Editing a nanobody against Cas2

The starting design is a 118-residue nanobody, modelled against one helical face of the CRISPR-associated endoribonuclease Cas2 from an unclassified member of candidate division Zixibacteria.

Target: MYYLVSYDIADNKQRGRAAKILDDYGSRVQKSVFEIAGLSDEMWKNCLARLNKYVKLGDEDSIRIYLMCETCRGKVQVIGKGPAPMESPDVIII

Starting nanobody: EVQLVESGGGLVQPGGSLRLSCTASGMISSILFMGWYRQAPGNQRELAATIFPGGGTSYADSVKGRFTISRDKNTVYLQMNSLKPEDTAVYYCHLYQWIRGGNGGDYWGQGTQVTVSS

Co-folded model of the target and the binder:
Amino acid sequence: MYYLVSYDIADNKQRGRAAKILDDYGSRVQKSVFEIAGLSDEMWKNCLARLNKYVKLGDEDSIRIYLMCETCRGKVQVIGKGPAPMESPDVIII
Amino acid sequence: EVQLVESGGGLVQPGGSLRLSCTASGMISSILFMGWYRQAPGNQRELAATIFPGGGTSYADSVKGRFTISRDKNTVYLQMNSLKPEDTAVYYCHLYQWIRGGNGGDYWGQGTQVTVSS
């Protein structure tokens, strides 16, 4: 399964914990956006459990989790500089 | 504060089918996943199937192709086809949800007996 995880967390400490946990399971593609691919369901459950345990959300905070099909993931367009879903911009070339 | 009520268990012959259902009520917040576990006498409880909010599913190897998990809001179903004597167990509904602080997010039903015998 392929997931896009986006979070909006005001507290710096809690935001850092979310990023640190998500780094163990996926790739950071924007400051608060991670792509997660190729996880077993057990690893995904473990990711969710760690977020639940260690990240405290304030009243205005949220974590959004989008399930995407593999075909849809392959159609993501990146405008500007940043990592591609499967590759970086400096891999494209000539 | 969260109650899970299973139904649909019973006695069935080998090759038969059963459909389990489980409805969650009470203090429901953001459900992270639901599933079915089973426990045969003298064994540890084992995972049978999981469903995630986006519709992603997974199955234990022993039930793949025979069991189908599905979900409608706070109700999860397990369609069990081509049942075998080794599927005899108590089936438990499981819900994991987001709880502030992370403690106590797991909820279990009381179990429903499935018996596959001639």

Every structure and binding effect described here is computed, not measured. Residues are numbered sequentially along each chain, with no antibody numbering scheme.

All three of the nanobody's CDR loops meet the target. In CDR1, Leu32 and Phe33 cover the target's Leu48, and Phe33 also reaches Lys45. In CDR2, Thr50 and Ser58 hydrogen bond to the target's Lys45 and Asp41 respectively, while Phe52 lies against Met1, Asp41, Trp44, Lys45 and Leu48. CDR3 gathers around the target's Asn52, which hydrogen bonds to the binder's Tyr96 and, through backbone contacts, to Gln97 and Ile99. The binder's Trp98 rests in a largely hydrophobic patch alongside.

Each variant is built on the best design so far, called the template, and compared with it. All edits are to the nanobody.

1. For the Y96D variant, the predicted result is a large loss of binding relative to the template. Tyr96 in CDR3 leans on the target's Ala49 and Asn52 and hydrogen bonds to the latter. With aspartate there, the model finds no reliable way to dock the nanobody. A short, charged side chain probably can neither cover the helix as the ring does nor reach the same partner.

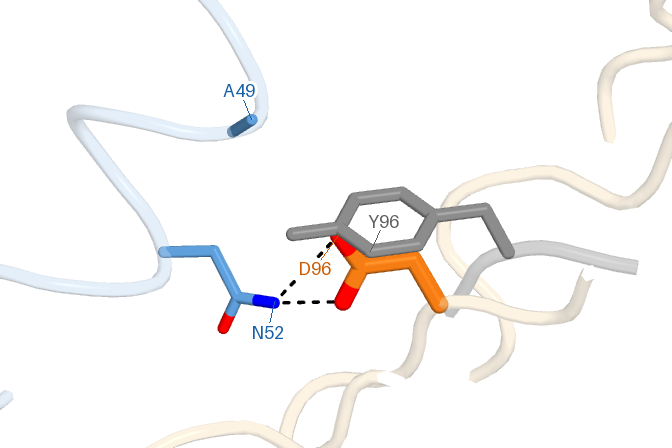
Y96D near the target's Ala49 and Asn52, with the old side chain in gray, the new one in orange and target residues in blue. Throughout, dashed lines are the polar contacts of just the one model drawn; some don't hold up in repeat predictions, and the text doesn't count them.

2. With Y96L+W98I, binding drops sharply, per the model. Both CDR3 aromatics become smaller aliphatic residues, and no dependable complex emerges. Leucine lacks the hydroxyl that Tyr96 can offer the target's Asn52, and isoleucine has far less surface than Trp98 spreads over Leu51, Asn52, Val55, Leu57 and Ile63. This variant alone cannot say which change matters more.

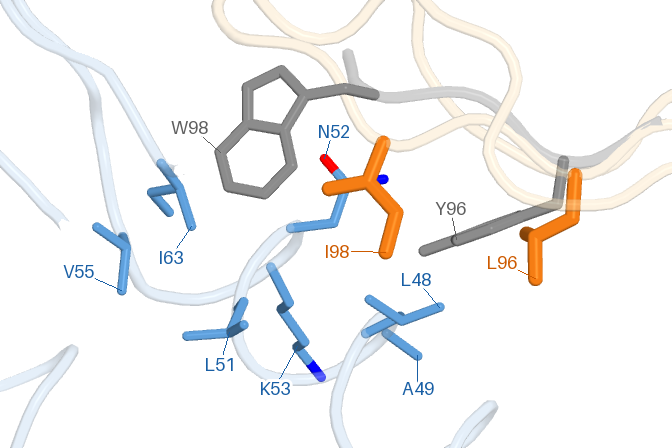
Y96L+W98I laid onto the template's pose, near the target's Ala49, Leu51, Asn52, Val55 and Ile63.

3. The story with F33I is that it is expected to bind much worse. Phe33 in CDR1 covers the target's Lys45 and Leu48, whereas the isoleucine variant has no trustworthy placement. Lysine's long hydrocarbon stem and a neighboring leucine make a good bed for a flat ring, and a shorter, branched side chain likely leaves it unfilled.

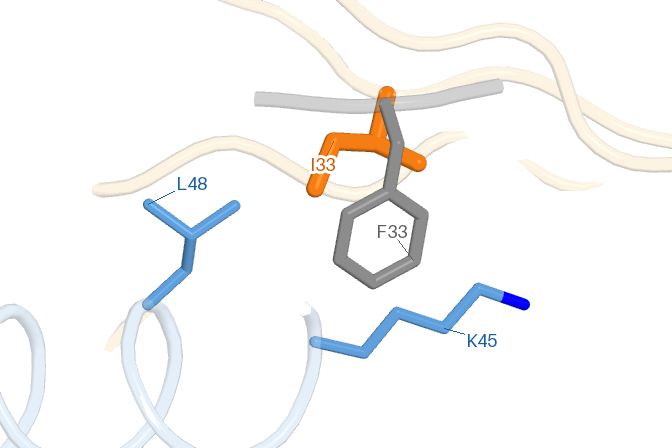
F33I laid onto the template's pose, beside the target's Lys45 and Leu48.

4. Set against the template, G54S+Q97V is judged a worse binder in the prediction. Gly54 in CDR2 only grazes the target's Leu67, and serine brushes both Leu67 and Tyr3. In CDR3, valine keeps the backbone hydrogen bond that Gln97 makes to the target's Asn52. The contacts don't explain the decline, and neither edit can be singled out.

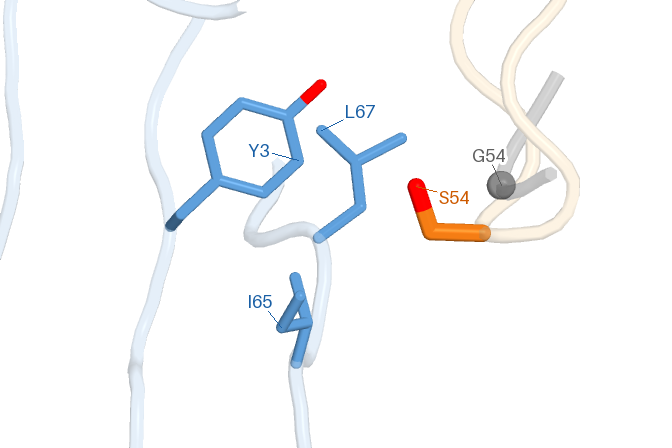
The G54S edit near the target's Tyr3, Ile65 and Leu67.

5. For T50V, the predicted binding outlook is strongly negative. Thr50 in CDR2 touches the target's Lys45 and hydrogen bonds to it, but the valine variant cannot be placed with confidence. Valine has nearly the same shape, with a methyl in place of the hydroxyl. That suggests the polar group matters in this template, where it sits beside a charged lysine.

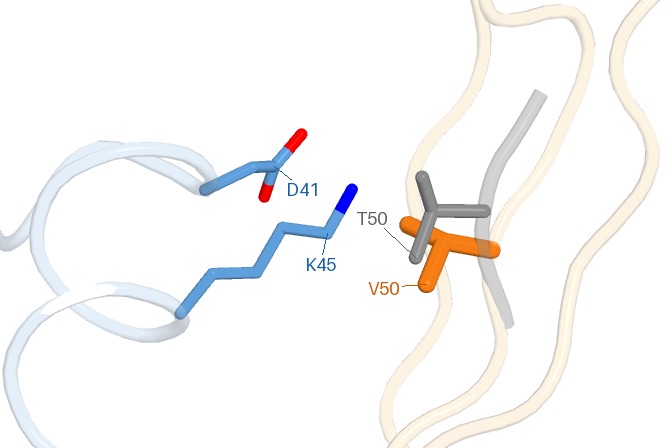
T50V beside the target's Asp41 and Lys45.

6. The S58K edit greatly reduces predicted affinity for the target. Ser58 in CDR2 sits against the target's Asp41 and hydrogen bonds to it. Lysine might seem a natural partner for an acid, yet the model settles on no convincing arrangement. Serine already reaches Asp41, so a much longer side chain may simply not fit.

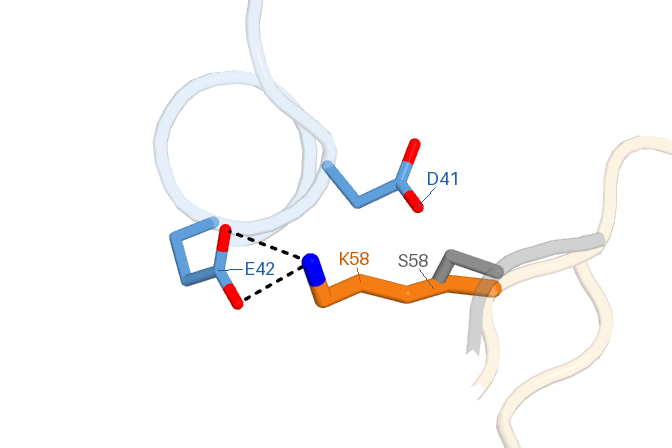
S58K near the target's Asp41 and Glu42.

7. For W98I on its own, the computed result is a large loss relative to the template. Trp98's contacts with the target's Leu51, Asn52, Val55, Leu57 and Ile63 give way to an uncertain pose. This edit is enough to produce the kind of drop seen in variant 2, so the effect of Y96L remains unknown. The patch seems to need the breadth of an indole ring as well as its hydrophobicity.

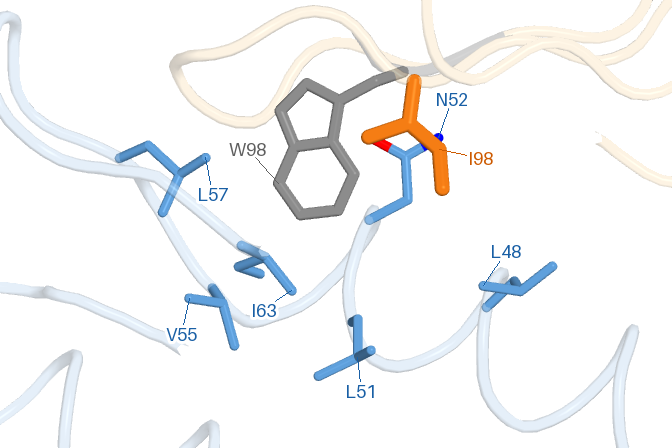
W98I laid onto the template's pose, among the target's Leu48, Leu51, Asn52, Val55, Leu57 and Ile63.

8. With Y96W, modelled binding drops. Tryptophan keeps Tyr96's contacts with the target's Ala49 and Asn52 and extends to Lys45 and Leu48, but the hydrogen bond to Asn52 disappears. Elsewhere, the binder's Phe33 gains contact with Trp44 and its Asp106 forms a salt bridge with Lys45, while its Thr50 and Phe52 lose hold of that lysine. The new contacts apparently don't repay the lost hydrogen bonds and the reshuffling around Lys45.

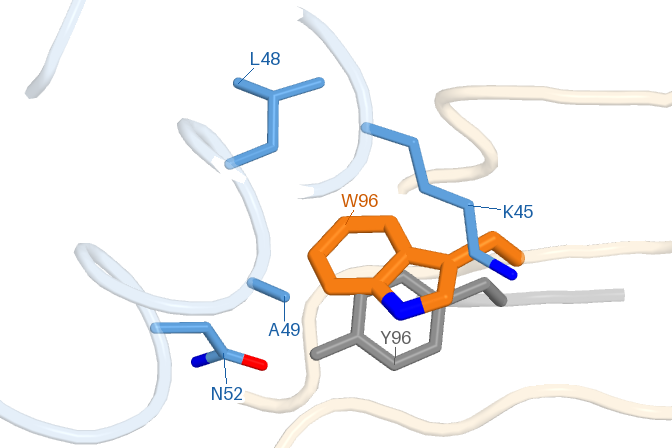
Y96W against the target's Lys45, Leu48, Ala49 and Asn52.

9. As for G54D, it is predicted to bind much worse. Gly54 makes only glancing contact with the target's Leu67, yet aspartate here leaves the model without a credible complex. A charge may be unwelcome near that hydrophobic residue, or the CDR2 loop may rely on glycine's backbone freedom. The latter would also fit variant 4, though that one carries a second edit.

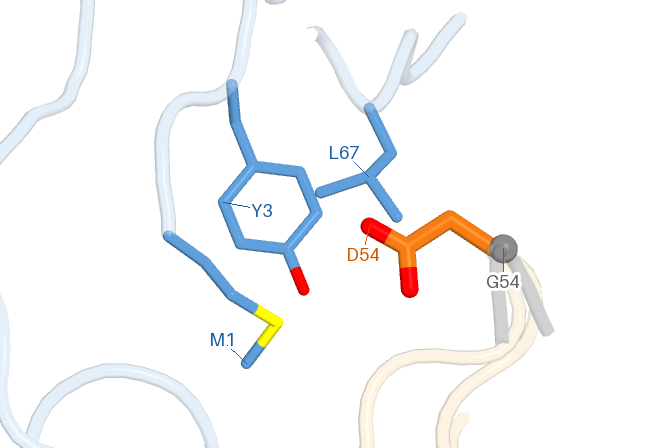
G54D laid onto the template's pose, near the target's Met1, Tyr3 and Leu67.

10. Compared with the template, I99A is judged a better binder by the model. Alanine makes the same backbone hydrogen bond to the target's Asn52 as Ile99 does, so this CDR3 contact doesn't need the bulky side chain. The binder's Trp98 meanwhile loses touch with the target's Ile63. Nothing in the contacts accounts for the gain. I99A is carried forward in the new template.

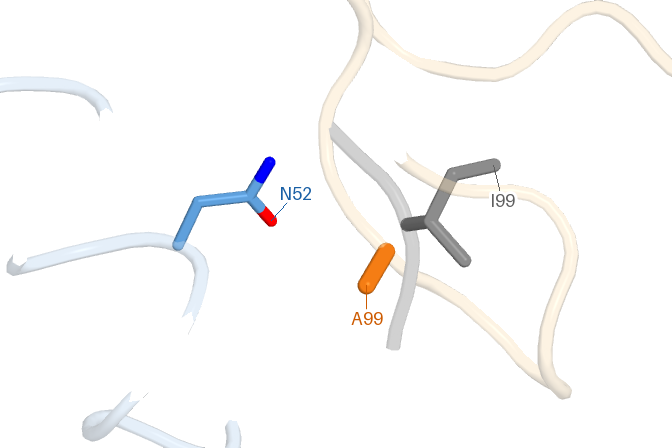
I99A beside the target's Asn52.

11. For S58Y, the computed binding outlook is strongly negative. Ser58's close, hydrogen-bonded contact with the target's Asp41 gives way to a pose the model cannot pin down. Tyrosine still has a hydroxyl, but holds it much farther from the backbone. Together with S58K, this points to a site with room for only a small side chain.

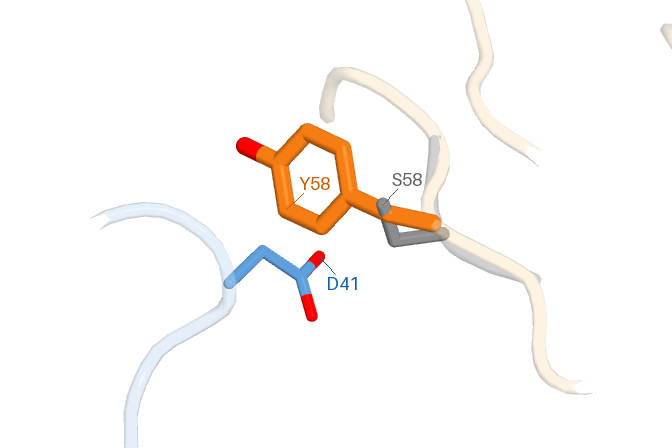
S58Y laid onto the template's pose, next to the target's Asp41.

12. The F52L edit sharply reduces predicted affinity. In the current template, Phe52 in CDR2 lies against the target's Asp41, Trp44 and Lys45. Leucine keeps none of these contacts and merely skims Tyr3. It is hydrophobic too, but probably lacks the reach and flat face that let phenylalanine settle against the tryptophan and the lysine stem.

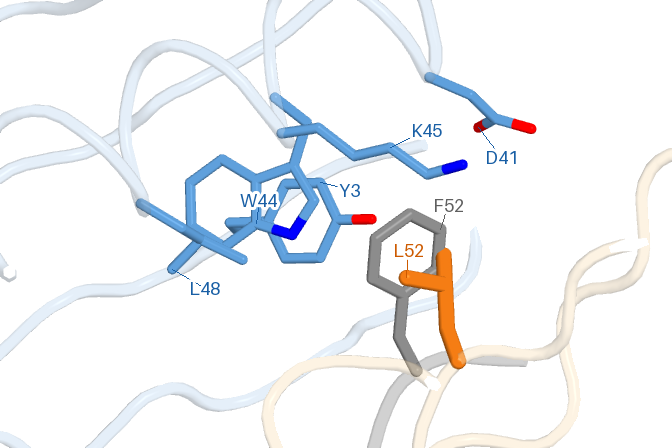
F52L near the target's Tyr3, Asp41, Trp44, Lys45 and Leu48.

13. For W98Q, the predicted result is a large loss against the template. Trp98 now rests on the target's Leu51, Asn52, Val55 and Leu57, and with glutamine no reliable complex is found. A polar amide is a poor match for leucines and valine. Since hydrophobic isoleucine also fares badly, the shared problem is likely the loss of the large ring.

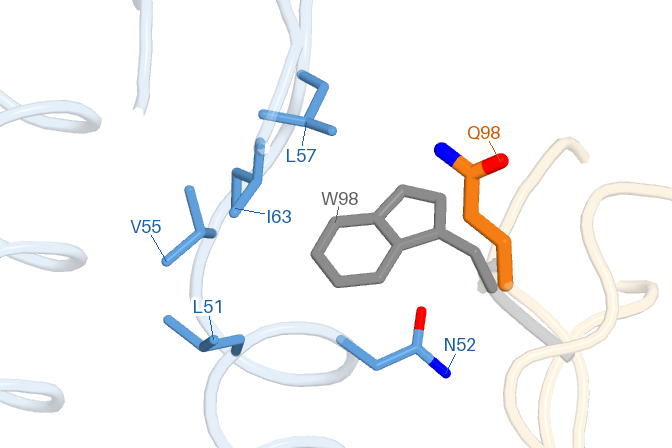
W98Q beside the target's Leu51, Asn52, Val55, Leu57 and Ile63.

14. With F33W, binding rises, per the model. Tryptophan lies on the same target residues as Phe33, namely Lys45 and Leu48. Its broader ring plausibly covers them more fully, which agrees with the poor showing of the smaller isoleucine at this position. F33W joins I99A in the template.

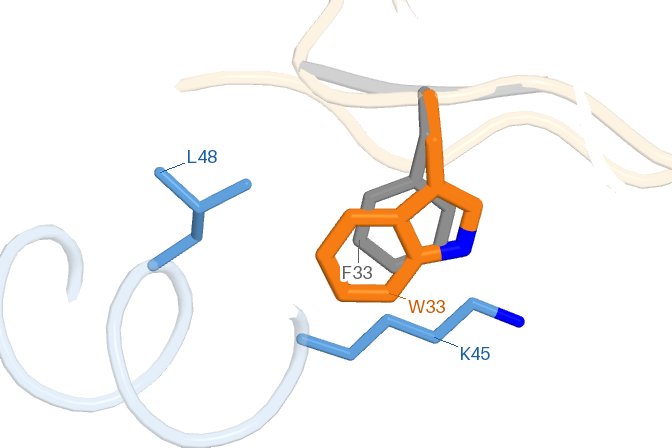
F33W over the target's Lys45 and Leu48.

15. The story with L32F is that it is expected to bind far worse. Leu32 in CDR1 nestles against the target's Leu48 and Asn52 in this template, while the phenylalanine variant has no dependable pose. Extra ring surface helps next door, but here a rigid ring may crowd the spot where CDR3 also meets Asn52.

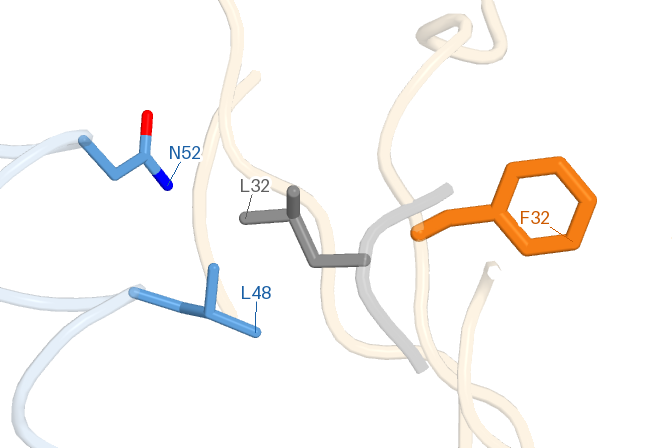
L32F laid onto the template's pose, near the target's Leu48 and Asn52.

16. Weighed against the template, T50Y+F52A is predicted to be a much worse binder, and its placement is uncertain. Bulky tyrosine replaces Thr50, which hydrogen bonds to the target's Lys45. Alanine removes the Phe52 ring, which here touches the target's Asp41, Trp44, Lys45 and Leu48. Both positions have already proved sensitive, so either edit could be responsible.

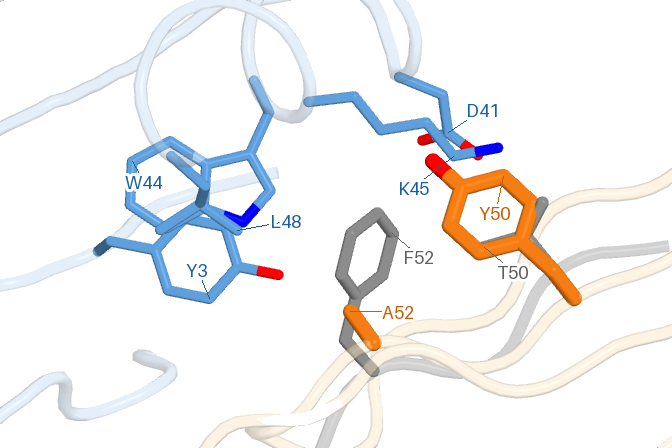
T50Y+F52A laid onto the template's pose, near the target's Tyr3, Asp41, Trp44, Lys45 and Leu48.

17. For P53I+G56F, the predicted binding outlook is positive. In CDR2, Pro53 has no consistent target contact and Gly56 only grazes Leu67. Now Ile53 rests against the target's Ile65 and makes a backbone hydrogen bond to Tyr3, while Phe56 covers Met1 and Leu67. The binder's Thr50 loses its contact and hydrogen bond with Lys45, and its Trp98 lets go of Val55. The new hydrophobic coverage of the target's strands seems to outweigh those losses, though the credit cannot be split between the edits. Both are kept.

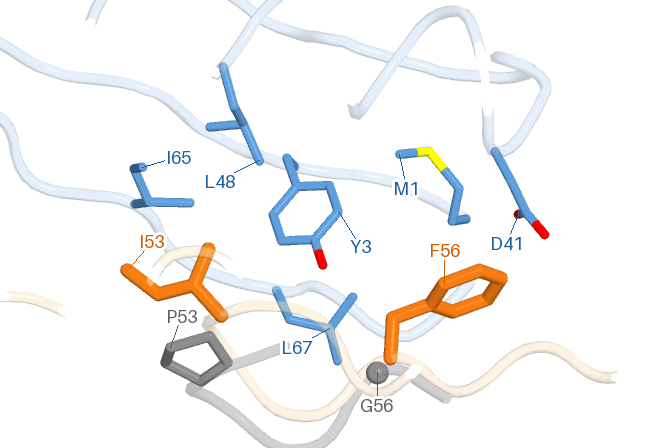
P53I+G56F near the target's Met1, Tyr3, Ile65 and Leu67.

The best design overall is F33W+P53I+G56F+I99A. It is predicted to bind far better than the starting nanobody, and its modelled interface is confident.

Final nanobody: EVQLVESGGGLVQPGGSLRLSCTASGMISSILWMGWYRQAPGNQRELAATIFIGGFTSYADSVKGRFTISRDKNTVYLQMNSLKPEDTAVYYCHLYQWARGGNGGDYWGQGTQVTVSS

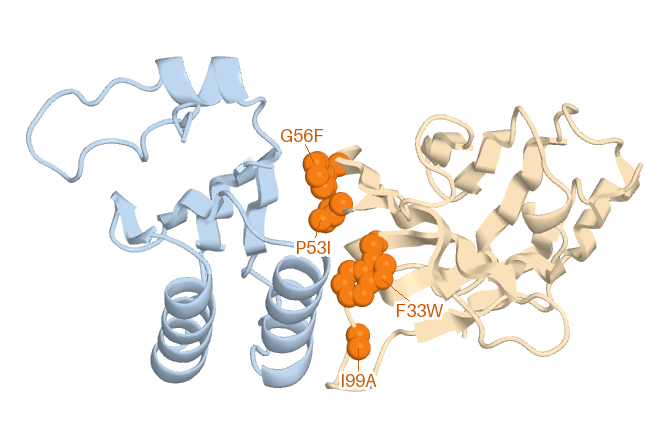
The whole final complex, with the target in pale blue, the binder in pale orange and the side chains that differ from the start as orange spheres.

For this target, the predictions favor aromatic side chains along the helix from Asp41 to Asn52. On the binder, that means Trp33 over the target's Lys45 and Leu48, Phe52 against Trp44 and Lys45, and Trp98 in the patch around Leu51, Leu57 and Ile63. They also favor extending CDR2 onto the target's Met1, Tyr3, Ile65 and Leu67 with a hydrophobic pair such as Ile53 and Phe56.

The favored polar contacts depend on fit. The target's Asp41 pairs with a small serine at binder position 58. Its Asn52 pairs with Tyr96 and with the backbone at positions 97 and 99, where alanine is enough for the latter. Threonine remains the preferred residue tried at 50, although the final design does without its hydrogen bond to Lys45.

The predictions argue against shrinking the binder's aromatics at 33, 52 and 98, placing aspartate at 54 or 96, and adding bulk at 32, 58 or 96. A larger side chain appears to pay only where the target has both room for it and hydrophobic surface to cover.